The target is the bacterial mRNA interferase HigB.

Target sequence: MRVIAKKTLQNFWEKFPNSKQQLLSWYQVFDKNNFDNSNAVKAVFGSADFIGNNKVIFNICGNHYRLIVKINYTTQIVYILFVGTHSEYDNLKNIKTL

Starting minibinder: RNLSQREVNSLTNAIKRELPKIDPKLVTKIINAMKKAAKKAGPGGSPAQIMKNFFDIVDAEGIKMEDAEEFVVAEEFDAVLMA

This is the structural model for those sequences.
Amino acid sequence: MRVIAKKTLQNFWEKFPNSKQQLLSWYQVFDKNNFDNSNAVKAVFGSADFIGNNKVIFNICGNHYRLIVKINYTTQIVYILFVGTHSEYDNLKNIKTL
Amino acid sequence: RNLSQREVNSLTNAIKRELPKIDPKLVTKIINAMKKAAKKAGPGGSPAQIMKNFFDIVDAEGIKMEDAEEFVVAEEFDAVLMA
Repeated sequence: MRVIAKKTLQNFWEKFPNSKQQLLSWYQVFDKNNFDNSNAVKAVFGSADFIGNNKVIFNICGNHYRLIVKINYTTQIVYILFVGTHSEYDNLKNIKTL
Repeated sequence: RNLSQREVNSLTNAIKRELPKIDPKLVTKIINAMKKAAKKAGPGGSPAQIMKNFFDIVDAEGIKMEDAEEFVVAEEFDAVLMA
């Protein structure tokens, strides 16, 4: 799938270097695979939280970081909506509107 | 698949709405890359194949990938490709 945008992850791990290895691992899994549906994603990422409207929350470095994406299975594009610390995630007003 | 003029206009208007300061010459290059991508996929070409072709053409033609990626954010884009 195409991840839009890798630059968003790069900017984040430049600020939080201990996030780099797991964010890059996550990126490489999506870059190298075409997932047909949410069940296929869940099979690889068992702890992912599917919050409706093709939006998915991933935990990075346990509970330290949150990655929120929207997946278009038809075009095979993944849109990064949010990457941040657990504290920044807790301060989001409405993740359903991202 | 051949993008209609109506589909081209819809994509162009969506880009101008989302990126009002974008260079018109860049818009033209990106739209032409999308036309080529759709044509290369053929009559039964899937949206996934069209998008793969699009990004391959963007790279081959020296268009900045970041610019092309900003282009592909509108939900109307999906509606055009799936219609």

All structures and binding outcomes here are computed predictions, not measurements, and they may be mistaken.

The first design, A48K/E69I, ranked worse than the starting binder, which served as the baseline. Binder A48, in helix 3, had made a backbone-to-backbone hydrogen bond with target T74 and rested against Q76. Binder E69, in helix 4, had formed a salt bridge with target R2 and touched I4. The variant could not be placed reliably on the target, perhaps because lysine crowded a close approach or because isoleucine removed the charge pair.

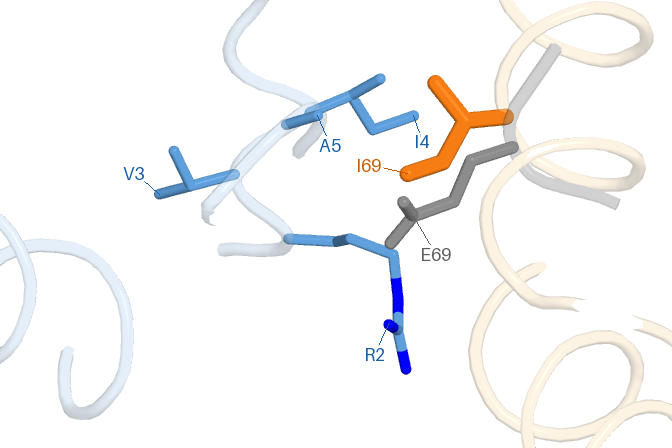
E69I, overlaid on the earlier pose near target R2, V3, I4 and A5, with the old side chain gray, the new one orange and target residues blue. These views use one predicted model apiece and draw its polar contacts as dashes; the text counts only contacts that most of the models share.

F55E/M65A also ranked worse. Binder F55 in helix 3 and M65 in the following loop had both lain against target R2. Glutamate might seem a natural partner for arginine, but these edits stripped away nonpolar surface around it, and no dependable binding mode emerged.

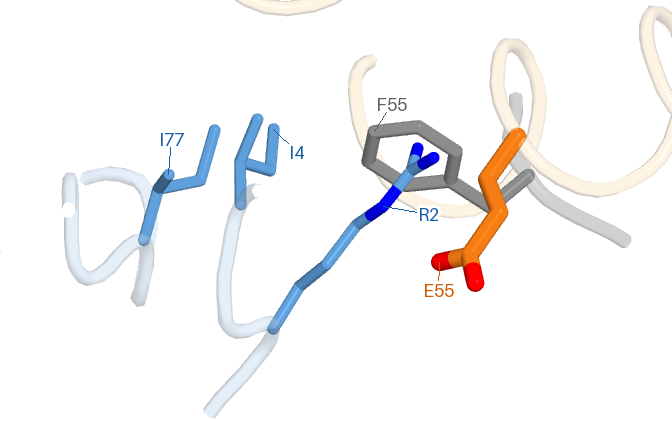
F55E with target R2, I4 and I77.

With P47F/L81R, the design ranked far worse. Binder P47, in helix 3, had sat against target T74, while binder L81, in helix 4, only grazed T75. Larger side chains may not have fitted beside this target loop, though the uncertain placement left that unresolved.

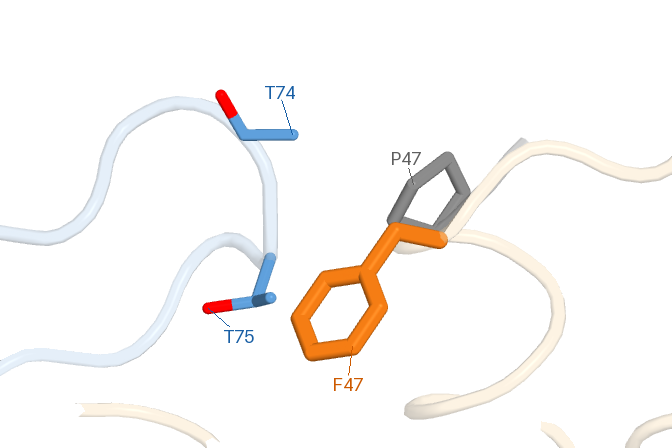
P47F, overlaid on the earlier pose beside target T74 and T75.

P47V/M51V/E69F likewise ranked far worse. It altered the binder's contact with target T74, shortened the helix 3 methionine that had reached target T75 and I77, and removed the acid paired with R2. The resulting complex was too uncertain to show which change mattered.

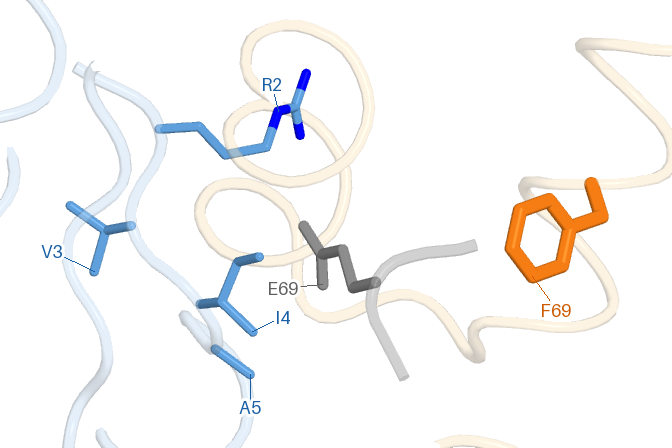
E69F, overlaid on the earlier pose near target R2, V3, I4 and A5.

On its own, F55S ranked worse and gave no trustworthy pose. An aromatic ring offers a broad surface for the long side chain of an arginine such as target R2. Small, polar serine cannot, so the ring probably helped to seat the binder.

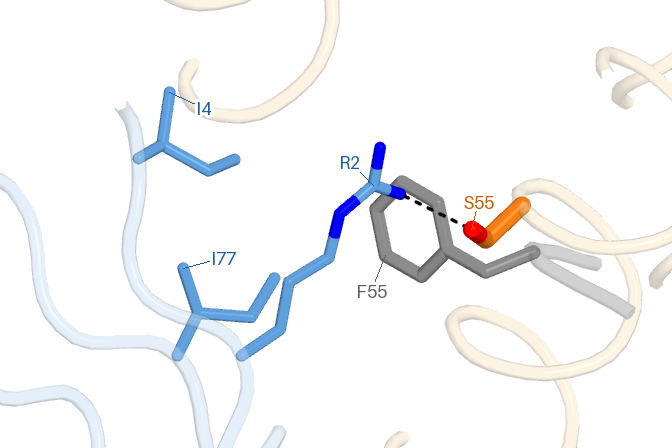
F55S with target R2, I4 and I77.

The pair F55M/M65Q ranked far worse. Both binder neighbours of target R2 changed, the ring becoming a flexible chain and the methionine a polar amide. The binder found no convincing position, suggesting that side-chain length alone was not enough here.

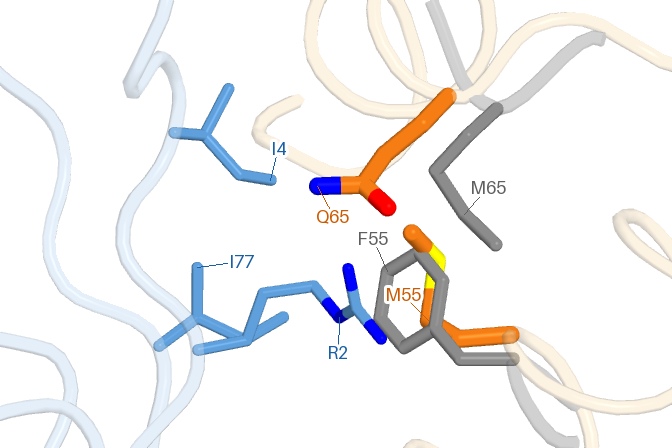
F55M and M65Q, overlaid on the earlier pose near target R2, I4 and I77.

F55M/E69A/M82F ranked worse, with the binder in a different pose. Its M55 still met target R2, and F82, at the end of helix 4, touched target T74 as methionine had. A69, however, kept neither the salt bridge to R2 nor the contact with I4, a plausible but unisolated cause of the decline.

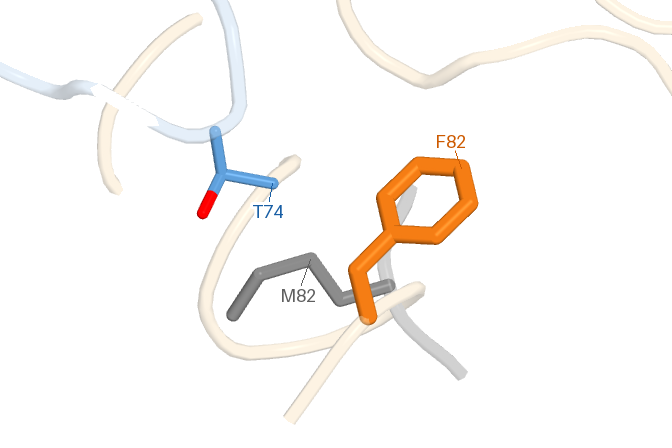
M82F beside target T74.

The single edit E69V ranked worse. Valine could in principle suit target I4, but it cannot pair with the charge of R2, and the pose became unreliable. In this baseline the acid appeared to matter more than added hydrophobicity.

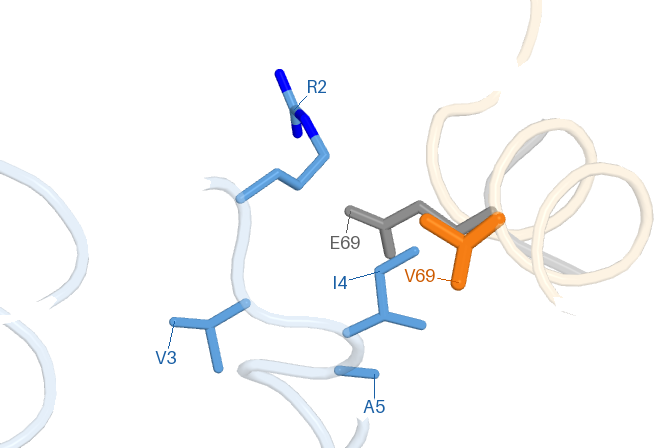
E69V, overlaid on the earlier pose near target R2, V3, I4 and A5.

Reversing the charge with E69R made the design rank far worse, again without a credible pose. A binder arginine facing target R2 would turn attraction into repulsion, which may explain why it cost more than valine did.

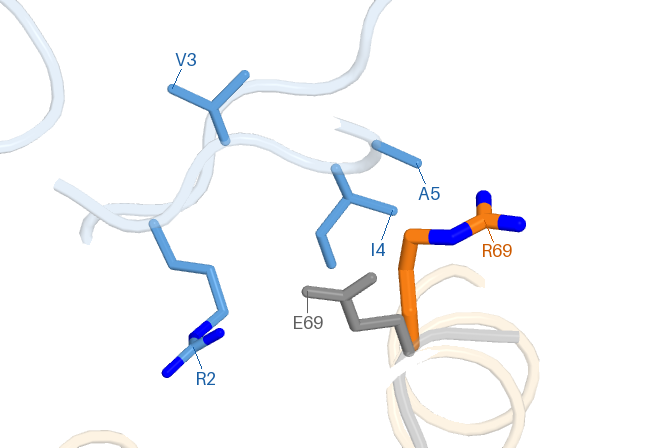
E69R, overlaid on the earlier pose near target R2, V3, I4 and A5.

M82E ranked better and became the baseline. The binder's new glutamate kept methionine's contact with target T74, and binder V72 gained one with target I4. A long polar side chain may suit the neighbourhood of T74 and N72, although the contacts did not establish why it helped.

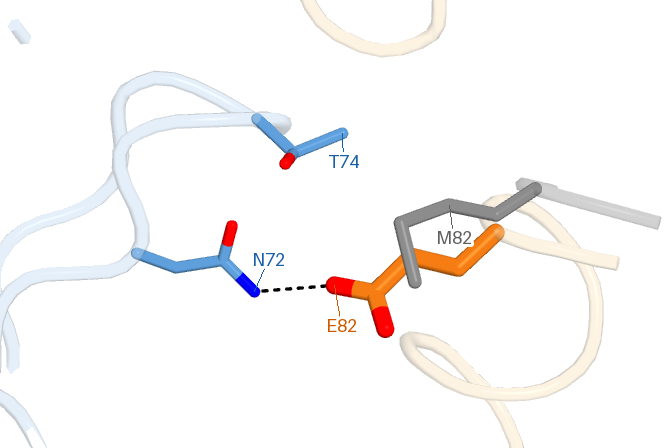
M82E with target N72 and T74.

Built on that baseline, F55M/E82D ranked worse. Binder D82 hydrogen-bonded to target N72 and T74, M55 touched R2 and I4, and helix 4 gained contacts with target Y79 and L81. But the pose shifted, breaking the backbone bond from binder A48 to target T74 and separating M51 from T75 and M65 from R2. The new contacts apparently did not make up for those lost.

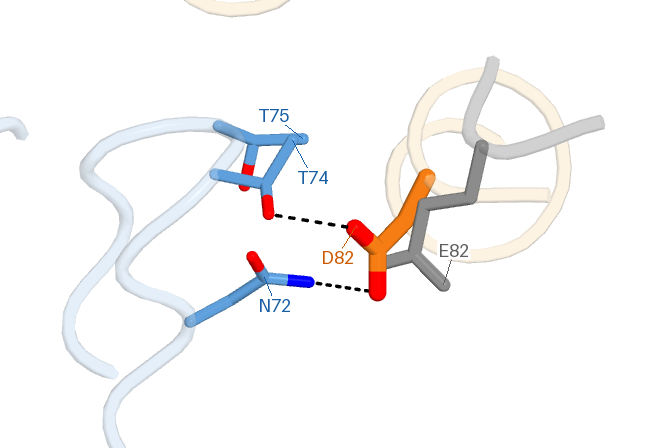
E82D with target N72, T74 and T75.

I57T/E66D ranked far better, and both edits were carried forward. Neither binder position, 57 in helix 3 or 66 in the loop, had a lasting contact with the target before or after, so the effect was presumably indirect. The pose shifted, bringing binder A48 against target T75 and binder D67 against A5 and K7. Meanwhile binder M65 left R2, and E69 left both R2 and I4. The E69 salt bridge, seemingly important earlier, was dispensable in this arrangement.

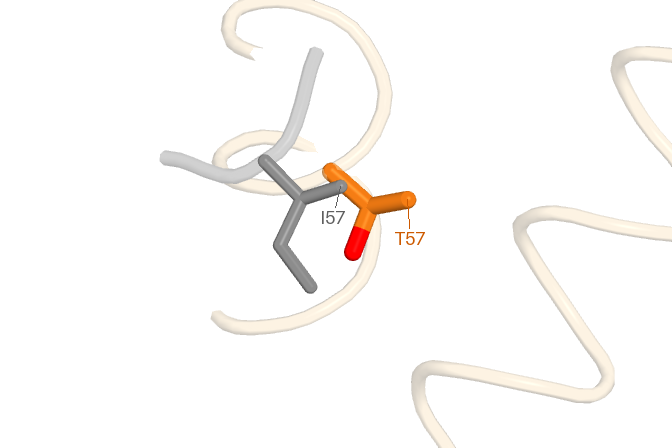
I57T, with no target residue close enough to be drawn.

Against this new baseline, F55Y/E75I/D78I ranked far worse. In helix 4, binder E75 had formed a salt bridge with target K70 and a backbone hydrogen bond to Y79, while D78 had hydrogen-bonded to target N72, T75 and Y79. Isoleucine side chains can replace neither acid's polar bonds, and tyrosine added a hydroxyl to the ring by R2. No reliable complex was found, and the edits' effects could not be separated.

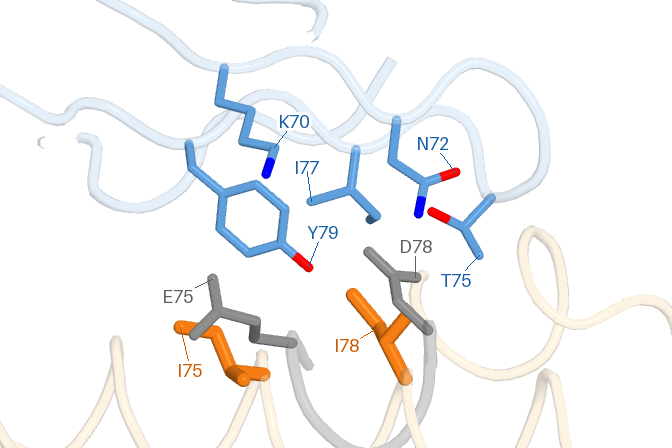
D78I and E75I with target K70, N72, T75, I77 and Y79.

A48H/F55Q/F71I ranked far worse too, leaving the binder's placement in doubt. Histidine added bulk where binder A48 approached target T74, T75 and Q76, and glutamine removed the ring beside R2. Isoleucine replaced a helix 4 phenylalanine that had spanned target I4, Y79 and L81. Any of these might have contributed.

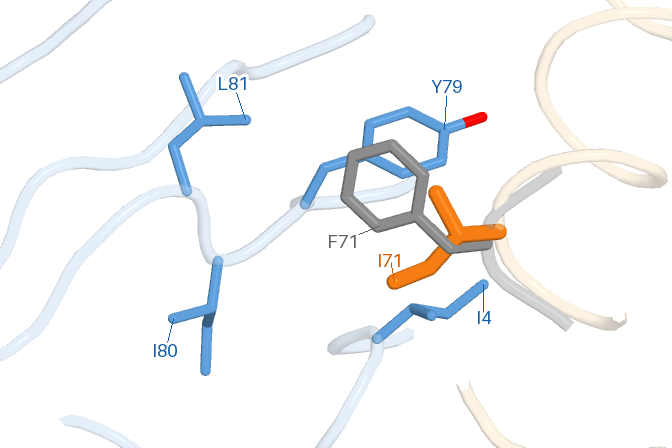
F71I with target I4, Y79, I80 and L81.

L19A/F71V/D78S ranked better and was adopted as the baseline. Binder V71 touched only target Y79, and S78 kept the hydrogen bond and contact with T75 while giving up N72 and Y79. Binder position 19, in a loop, made no persistent target contact either way. Elsewhere, binder D59 gained a salt bridge with target R2, while the A48 contact with T75, the D67 contact with K7 and the A74 backbone bond to Y79 disappeared. Smaller side chains may have let the binder settle differently, but no single edit could be credited. Evidently neither F71 nor D78 was indispensable.

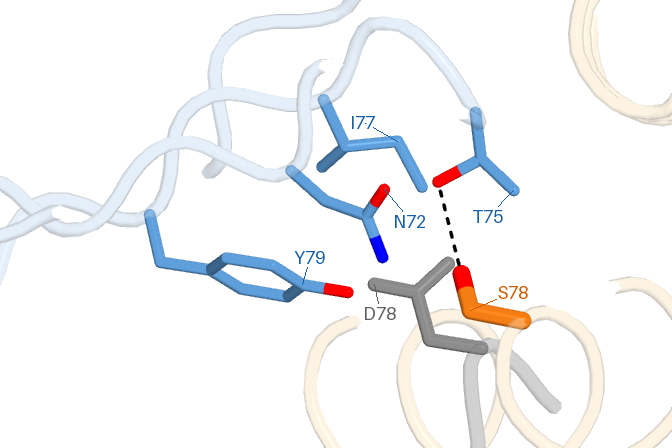
D78S with target N72, T75, I77 and Y79.

E70F/S78T/E82Q ranked worse. In helix 4, binder E70 had been salt-bridged to target R2, and phenylalanine kept contact with R2 and I4 but not the charge pairing. T78 touched target T75 without serine's hydrogen bond, and Q82 bonded to T74 instead of N72. Binder F55 gained a contact with target I77, which seemingly could not offset the lost polar interactions.

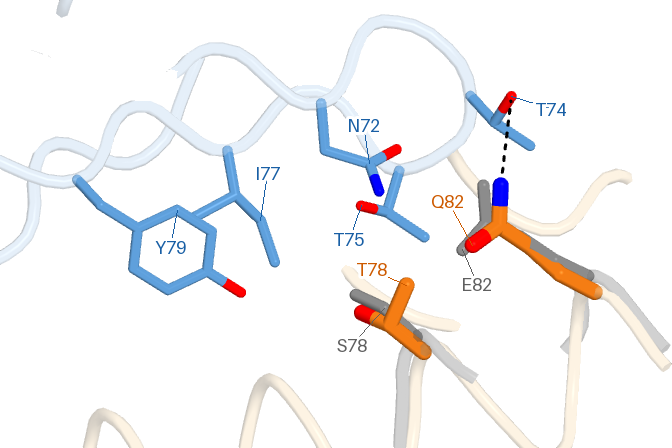
S78T and E82Q with target N72, T74, T75, I77 and Y79.

The lone edit L81F ranked worse. Neither leucine nor phenylalanine at this binder position held a consistent target contact, yet nearby S78 no longer nestled against target T75, nor E82 against T74. The larger ring may have disturbed how the end of helix 4 sat.

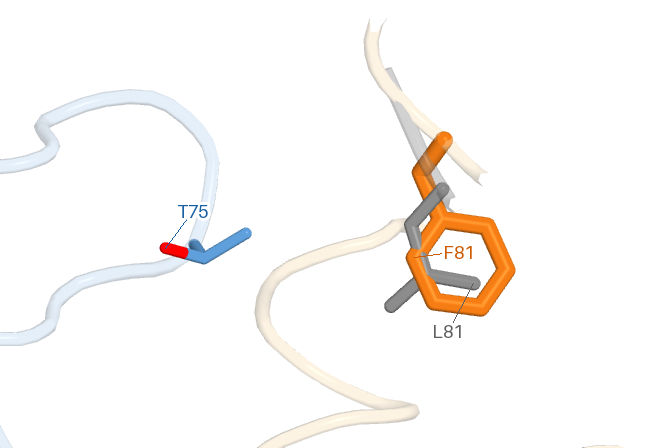
L81F near target T75.

A74V ranked worse as well. Binder A74, in helix 4, had touched only target Y79, whereas valine also reached I4 and I77, and binder F55 now met I77. However, binder V71 drew away from Y79 and S78 fitted less closely against T75. The branched side chain may have propped the helix away from the target, improving local contact at its neighbours' expense.

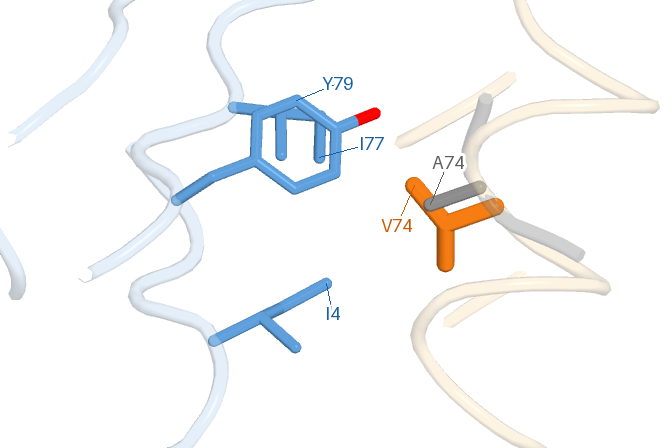
A74V with target I4, I77 and Y79.

The best design overall therefore carried L19A/I57T/E66D/F71V/D78S/M82E. It ranked far better than the starting binder, and its interface was predicted with confidence.

Final minibinder: RNLSQREVNSLTNAIKREAPKIDPKLVTKIINAMKKAAKKAGPGGSPAQIMKNFFDTVDAEGIKMDDAEEVVVAEEFSAVLEA

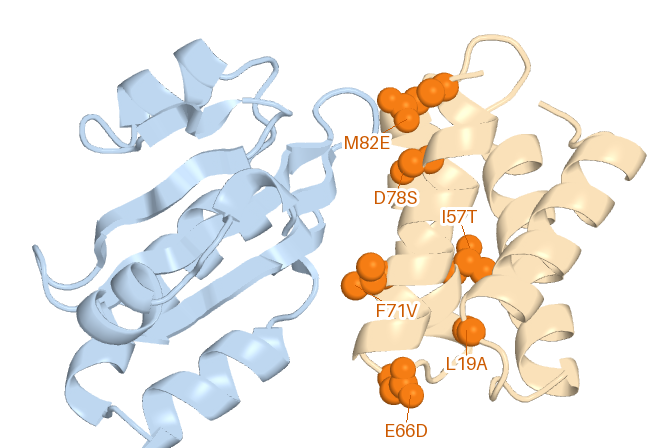
The whole final complex, with the target pale blue, the binder pale orange and side chains that differ from the start as orange spheres.

The predictions favor a binder that meets target R2 with both an aromatic ring and negative charge. Binder F55 supplied the ring, and every design replacing it ranked worse, although only serine was tested alone. The charge came from E69 at first and from D59 and E70 in the end, so the useful position for an acid depends on the pose. Nearby, binder E70 also touched target I4, and D67 touched A5.

At the target's T74–T75 loop and adjoining strands, the predictions favor keeping compact binder P47 and A48, with the A48 backbone bonded to T74, and a long nonpolar M51 against T75 and I77. Helix 4 did best with polar side chains here, S78 bonding to target T75 and E82 to N72. Against target Y79 it used small nonpolar V71 and A74, together with the backbone hydrogen bond from E75.

The changes to avoid, by these predictions, are losing the ring at binder 55, removing an acid that pairs with target R2 or making it basic, and adding bulk at binder 74 or 81. More contacts did not reliably mean a better rank, and the largest gain came from positions that did not themselves hold the target, so each edit is best judged by its effect on the whole pose.